# A nanobody against a bacterial Cro/CI family regulator

A site that mixes valines, prolines and a phenylalanine with charged side chains and exposed backbone poses a chemical problem: a binder must cover nonpolar surface while compensating any polar group that it takes out of water. Here that site lay across helices and loops of a bacterial Cro/CI family transcriptional regulator, and the binder was a 126-residue nanobody. All structures and binding outcomes were predicted from modeled complexes, and none was measured.

Target sequence: MTPEQALEKAILLAGGTSALSRCLGISSQAISQWSVVPAVRVNAVVKATGGKVKANQLRPDVFGAHSAA

Starting nanobody: EVQLVESGGGLVQPGGSLRLSCAASGFTGRILETSWVRQAPGKGLEWVATINDDNGDKWYVDSVKGRFTISRDNAKKSLYLQMNSLRAEDTAVYYCARVDRVYDSSTGRFSSRPYRGQGTLVTVSS

Structure prediction before any mutation:
Amino acid sequence: MTPEQALEKAILLAGGTSALSRCLGISSQAISQWSVVPAVRVNAVVKATGGKVKANQLRPDVFGAHSAA
Amino acid sequence: EVQLVESGGGLVQPGGSLRLSCAASGFTGRILETSWVRQAPGKGLEWVATINDDNGDKWYVDSVKGRFTISRDNAKKSLYLQMNSLRAEDTAVYYCARVDRVYDSSTGRFSSRPYRGQGTLVTVSS
């Protein structure tokens, strides 16, 4: 699952962009502009999905076992 | 070849300072975010700081706020972490990480590509 797919799944599980925006306390416009979840928002997004989308799926560069090269 | 190379780690006494550098080369994508992450001995990865490429906003984990400063140069080829007032709990391997938006010609779509370097060890010990 790519970071983009993880973001799409997180939006779906939260009940849509408007529902996720309320959980995070930011505008739905801000969320719709994301390519990936900003690092500062990852934990709140995980919580909004009830833990069904994980931090390492949303941002493998920050939280994954993934390594460069 | 895509490379992220961290440097500047070492042994320092509590209360001391270090400046970490991250050199990037071989990248062709658009930077979305660049981050420092750390891994203390026997622990998982902890996010430390991020700079947003589009607006320059900087974000920090609460435990380093006011002590660490993330920055990058004008060409966006080097990332820095100025670490002041270091504590024993800051002991970790520090990694430079970034996520880029890259055009994938095989799918005709943009995708996000995550990268992380090999790390530089910071030891804070009295």

Residues are numbered sequentially along each chain, without an antibody numbering scheme. Every substitution was in the binder, and each mutant was made from, and compared with, the best design so far.

## Polar contacts of CDR1 and CDR3

The first mutant combined E33→R and R101→K. In CDR1, E33 formed a salt bridge with target R59, packed against target P38 and R59, and hydrogen-bonded to the backbone of target A39. In CDR3, R101 only grazed target S35. Predicted binding was greatly diminished. No reliable pose emerged, plausibly because a positive charge now faced the target's arginine, although neither substitution was tested alone.

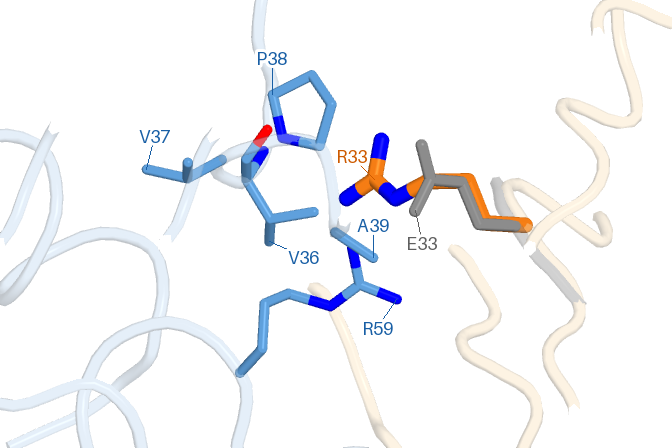
E33→R laid onto the earlier pose, with the old side chain gray, the new one orange, and target V36, V37, P38, A39 and R59 blue. Dashes in these pictures mark polar contacts in a single prediction; only those that persist from model to model count as bonds in the text.

L32→I changed a CDR1 residue resting on target S35, and E33→I replaced the neighboring glutamate. Edited this way, the binder was predicted to bind far less strongly. Its placement was uncertain. Isoleucine at 33 can supply neither a salt bridge nor a side-chain hydrogen bond, which may explain the loss.

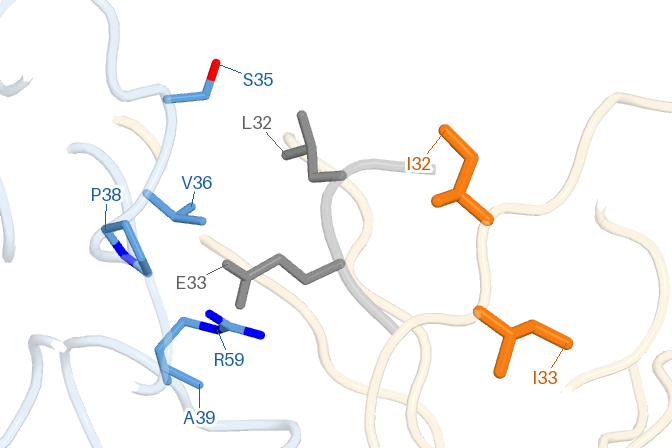
L32→I and E33→I overlaid on the earlier pose, near target S35, P38, A39 and R59.

E33→R was next paired with S35→D, at a CDR1 serine lightly touching target R59 and V62. With both, the modeled binder appeared to bind far less tightly. The complex was unresolved, suggesting that a new carboxylate nearby could not make up for the charge reversal at 33.

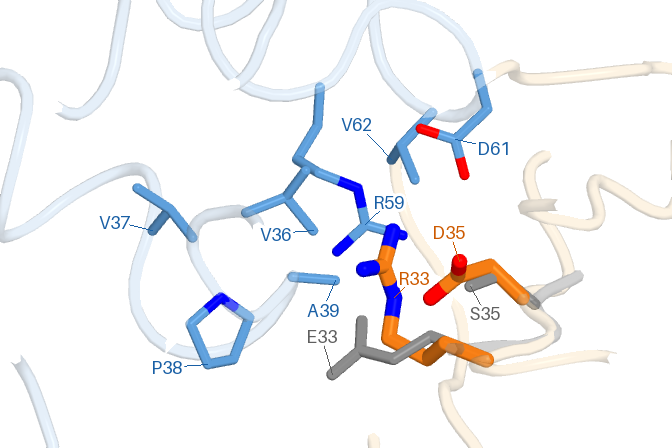
E33→R and S35→D overlaid on the earlier pose, near target P38, A39, R59, D61 and V62.

S112→K replaced a CDR3 serine that lay against target P3 and hydrogen-bonded to target E4 through both backbone and side chain. It was predicted to be strongly detrimental to binding. No dependable pose was found. Lysine might seem a natural partner for glutamate, but it was probably too long for this space.

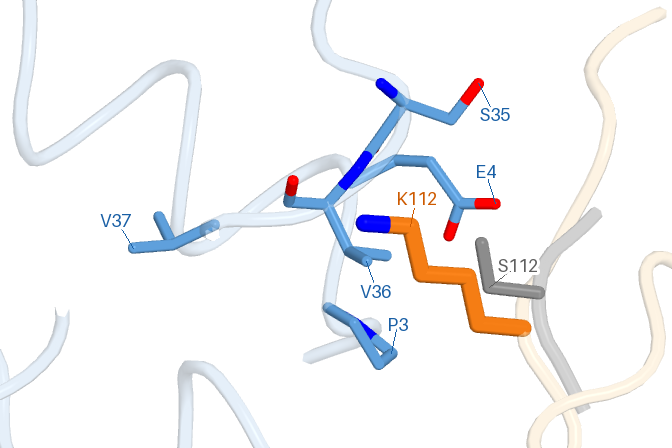
S112→K overlaid on the earlier pose, near target P3, E4, S35 and V36.

E33→D shortened the partner of target R59 by one methylene while keeping its charge. With this substitution made, the binder was expected to bind far worse. It could not be placed reliably. Charge alone seemed insufficient: glutamate's reach was probably needed to engage target R59 and the A39 backbone together.

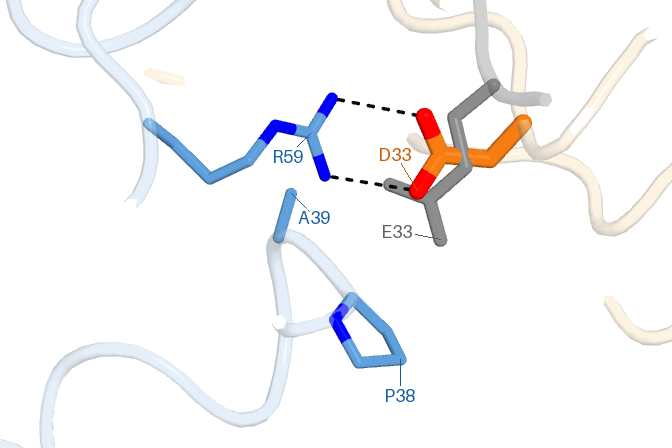
E33→D beside target P38, A39 and R59.

W59→M, at a CDR2 tryptophan lying on target V40, was examined with S112→Y, at the serine bonded to target E4. Computed binding was sharply diminished. The model gave no trustworthy contacts. Crowding at 112 would agree with the lysine result, but losing the aromatic ring at binder position 59 may also have mattered.

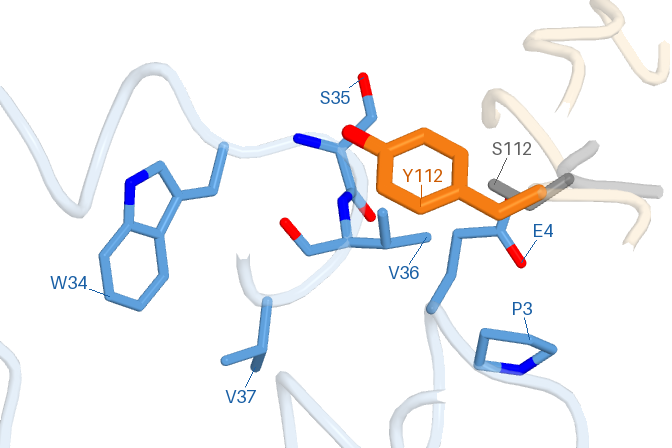
S112→Y overlaid on the earlier pose, near target P3, E4, W34, S35 and V36.

## Around target D61 and V40

R98→G and Y115→A removed large CDR3 side chains at positions that only brushed target D61. So edited, the binder was predicted to bind less strongly. Both replacements still brushed that aspartate, so the contacts did not explain the decline. The loop may have lost internal support.

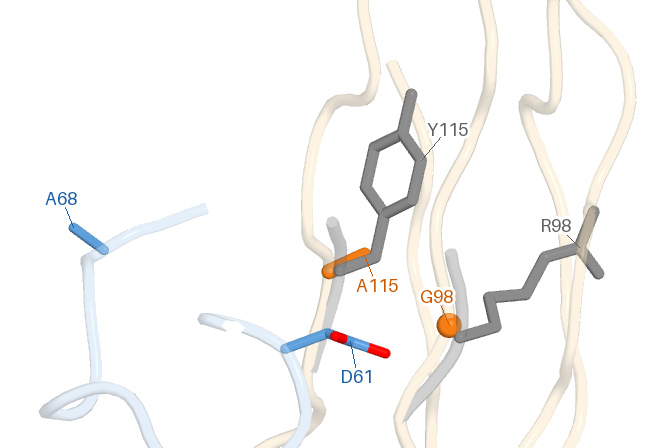
R98→G and Y115→A with target D61 and A68.

W59→Y exchanged the indole on target V40 for a phenol. With it, the binder appeared in the model to bind more tightly, and this became the best design so far. Tyrosine packed against the same valine, leaving no new contact to explain the gain. A smaller ring with a polar tip may have suited this spot better.

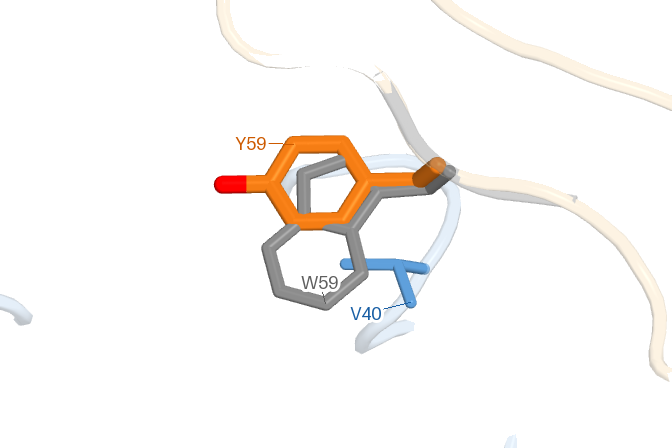
W59→Y beside target V40.

A97→S, made with Y59 retained, added a hydroxyl to a CDR3 alanine that sat against target D61. The prediction was that it would be detrimental to binding. Serine kept the packing and hydrogen-bonded to the backbone of target D61, while binder R116 gained contact with target H66. The new bond may not have repaid the cost of taking a hydroxyl out of water.

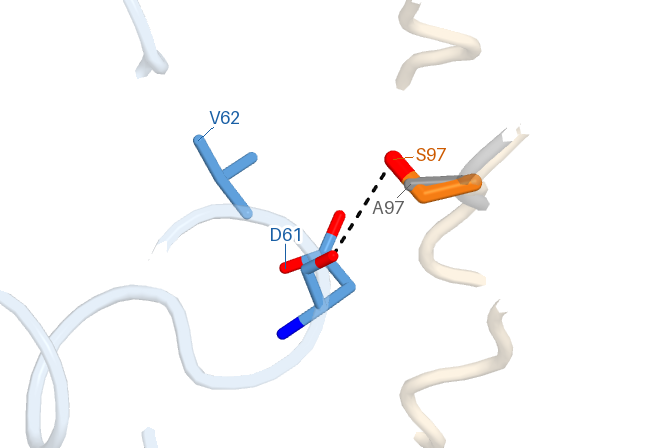
A97→S beside target D61 and V62.

## The surface around target P38 and R59

L32→F enlarged a residue that, in the best design so far, only skimmed target S35 and V36. Once it was made, the binder was expected to bind far worse. Phenylalanine packed against target V36 and P38, and the pose shifted. Binder E33 and S112 picked up contacts, but S112 lost its side-chain bond to target E4, and binder L45 and A97 lost their packing on target F63 and D61, respectively. The ring seemed to gain local contact by displacing the rest of the interface.

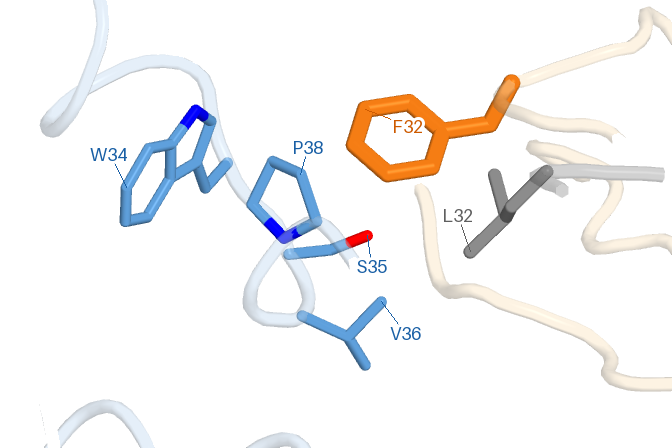
L32→F among target W34, S35, V36 and P38.

The next mutant examined Y59→I, at the tyrosine covering target V40, with R101→P, at the arginine grazing target S35. Predicted binding fell steeply. Isoleucine still met the valine, while proline made no lasting contact. Loss of the aromatic face, a proline-induced change in CDR3 shape, or both could have been responsible.

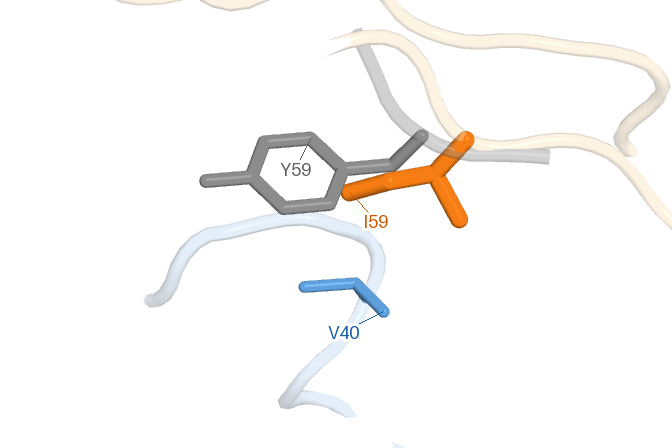
Y59→I beside target V40.

S35→Y and V99→Y introduced rings where binder S35 had lightly touched target R59 and V62, and CDR3 residue V99 had lightly touched target V36, R59 and D61. This mutant was predicted to bind far less strongly. No convincing complex formed, perhaps because there was too little room around the target's arginine.

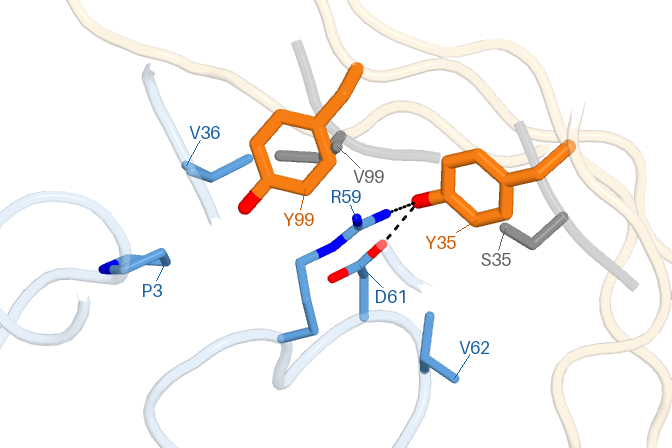
S35→Y and V99→Y among target P3, V36, R59, D61 and V62.

T50→Y replaced a CDR2 threonine in marginal contact with target A39. With tyrosine there, the modeled binder appeared to bind much less tightly. Its pose was undetermined, and a clash with the target helix was a plausible cause. A light contact need not mean that there is space to fill.

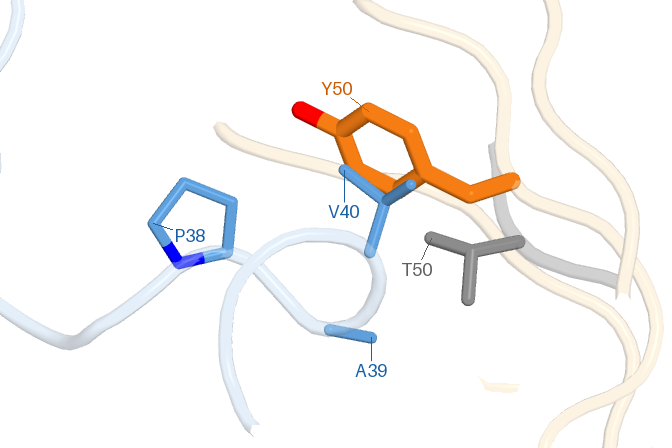
T50→Y beside target P38, A39 and V40.

V99→L added one carbon to the valine bordering target V36, R59 and D61. It was computed to be highly detrimental to binding. Leucine packed against target R59 and D61, so the contacts alone did not explain the result. Its longer reach may have disturbed the arginine that paired with binder E33.

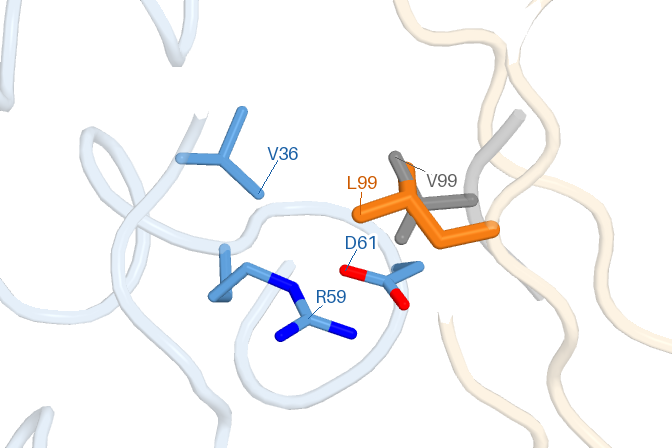
V99→L beside target V36, R59 and D61.

## CDR3 between target E4 and P60

S35→W, at the serine skirting target R59 and V62, was combined with S112→K, at the serine hydrogen-bonded to target E4. With both made, the binder was expected to bind far worse. No reliable pose remained. The lysine had done as much alone in the starting design, so tryptophan's share could not be judged.

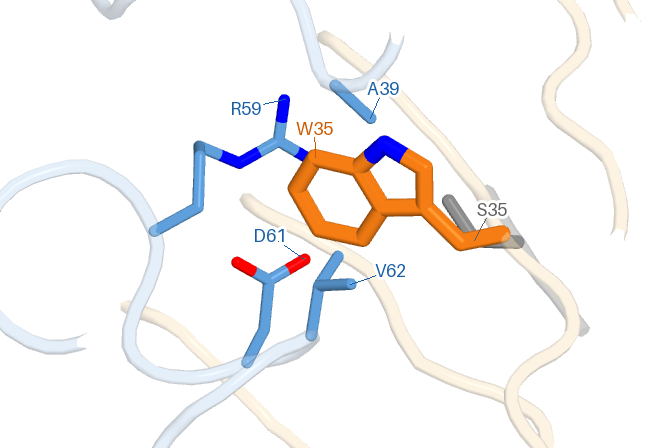
S35→W overlaid on the earlier pose, near target A39, R59, D61 and V62.

S111→R and P114→F were examined together. Binder S111 scarcely reached target E4, whereas P114 rested on target P60 and D61. Predicted binding was diminished. The arginine stayed peripheral, and phenylalanine extended the packing to target P3 and V36, but framework R116 lost its hydrogen bond to the backbone of target G64. Proline's rigidity may have helped to position this end of CDR3.

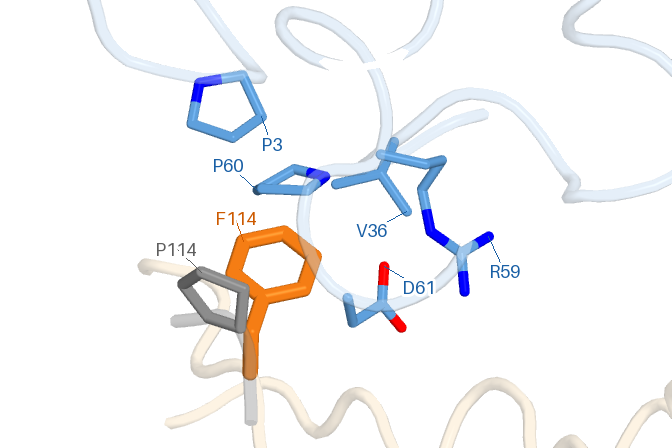
P114→F among target P3, V36, R59, P60 and D61.

S111→R was then paired with Y115→N, changing the serine near target E4 and a tyrosine that now lay against target A69. So edited, the binder was predicted to bind more strongly, and both substitutions were carried forward. R111 only grazed target E4, and N115 only grazed target D61, but binder R101 gained a salt bridge with target E4. The benefit may have come indirectly through the loop's shape, and could not be assigned to either substitution.

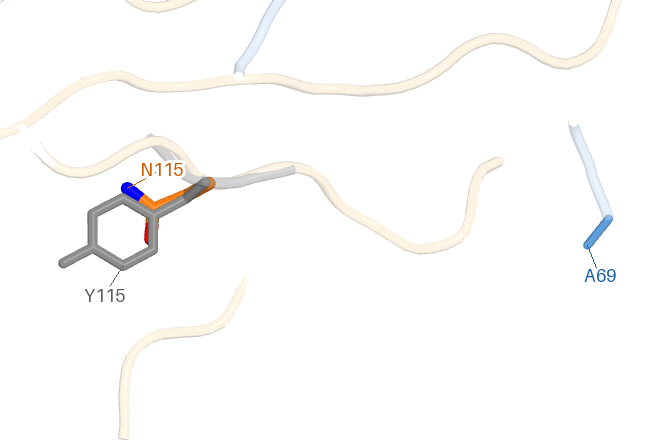
Y115→N beside target A69.

S112→V removed the hydroxyl bonded to target E4, while N115→Y restored tyrosine at a position brushing target D61. With this pair, the modeled binder appeared to bind more tightly, and it became the best design so far. Valine kept the backbone hydrogen bond and packed against target P3, E4, S35 and V36, while Y115 remained marginal. Binder V99 settled onto target R59 and D61, and the R101 salt bridge disappeared. A compact nonpolar group probably fitted where lysine had not, although valine was never tested alone.

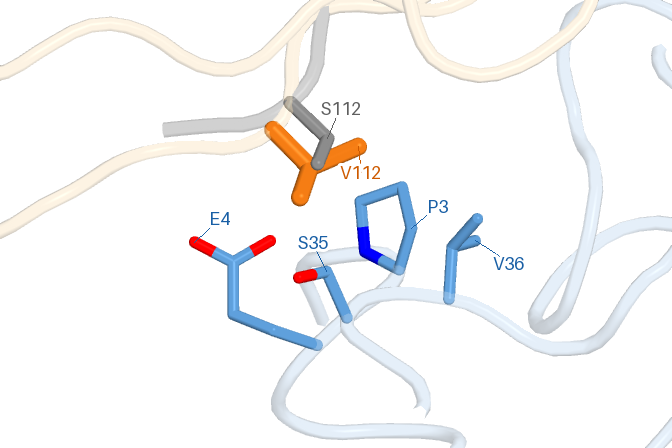
S112→V among target P3, E4, S35 and V36.

K58→R, at a CDR2 lysine with no persistent target contact, accompanied P114→F, at the proline on target P60 and D61. The pair was predicted to be strongly detrimental to binding. R58 made no steady contact either. Phenylalanine again added target P3 and V36, and binder L45 reached target G64, but V99 lost its packing on target R59 and D61, as did V112 on target E4. The ring may have competed with those binder valines for space.

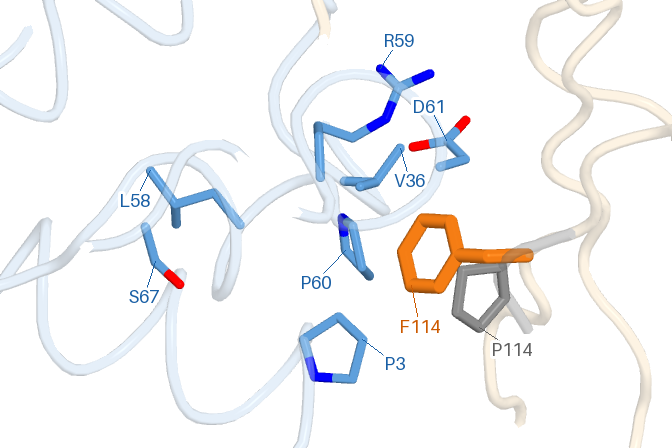
P114→F with target P3, V36, L58, R59, P60, D61 and S67.

## The whole interface

The best design overall carried W59→Y, S111→R and S112→V, with position 115 back at tyrosine. It was predicted to bind far better than the starting nanobody, and its interface was modeled with confidence.

Final nanobody: EVQLVESGGGLVQPGGSLRLSCAASGFTGRILETSWVRQAPGKGLEWVATINDDNGDKYYVDSVKGRFTISRDNAKKSLYLQMNSLRAEDTAVYYCARVDRVYDSSTGRFRVRPYRGQGTLVTVSS

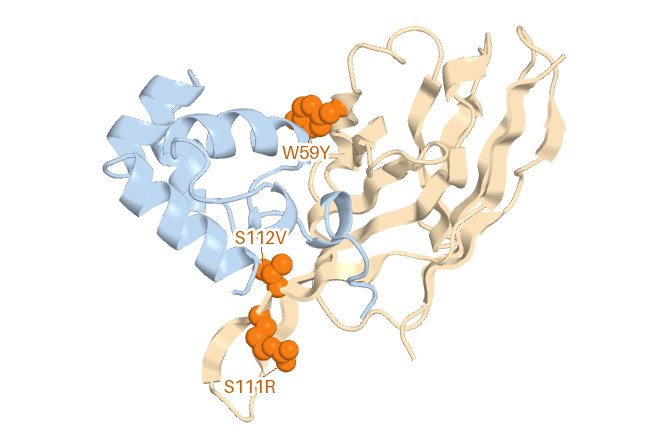
The final complex, with the target pale blue, the binder pale orange, and side chains that differ from the start as orange spheres.

The predictions favor glutamate at binder position 33, long enough to reach both target R59 and the A39 backbone. They favor tyrosine over tryptophan at 59, against target V40, and compact CDR3 residues: alanine at 97 and valine at 99 by target D61, valine at 112 among target P3, E4, S35 and V36, and proline at 114 on target P60 and D61. The evidence for V112 and P114, as for the peripheral R111, came only from paired substitutions.

The framework supplied the remaining contacts and was never varied. Binder V37, L45 and W47 covered the nonpolar patch of target A39, V40, V62 and F63, and binder R116 hydrogen-bonded to the backbone of target P60, D61 and G64.

The predictions argue against shortening E33 or removing its negative charge, adding a hydroxyl at 97, placing a long side chain at 112, and adding bulk at binder positions 32, 50 and 99, and probably 35 and 114. They favor side chains sized to preserve the existing fit over larger ones that merely touch more of the target.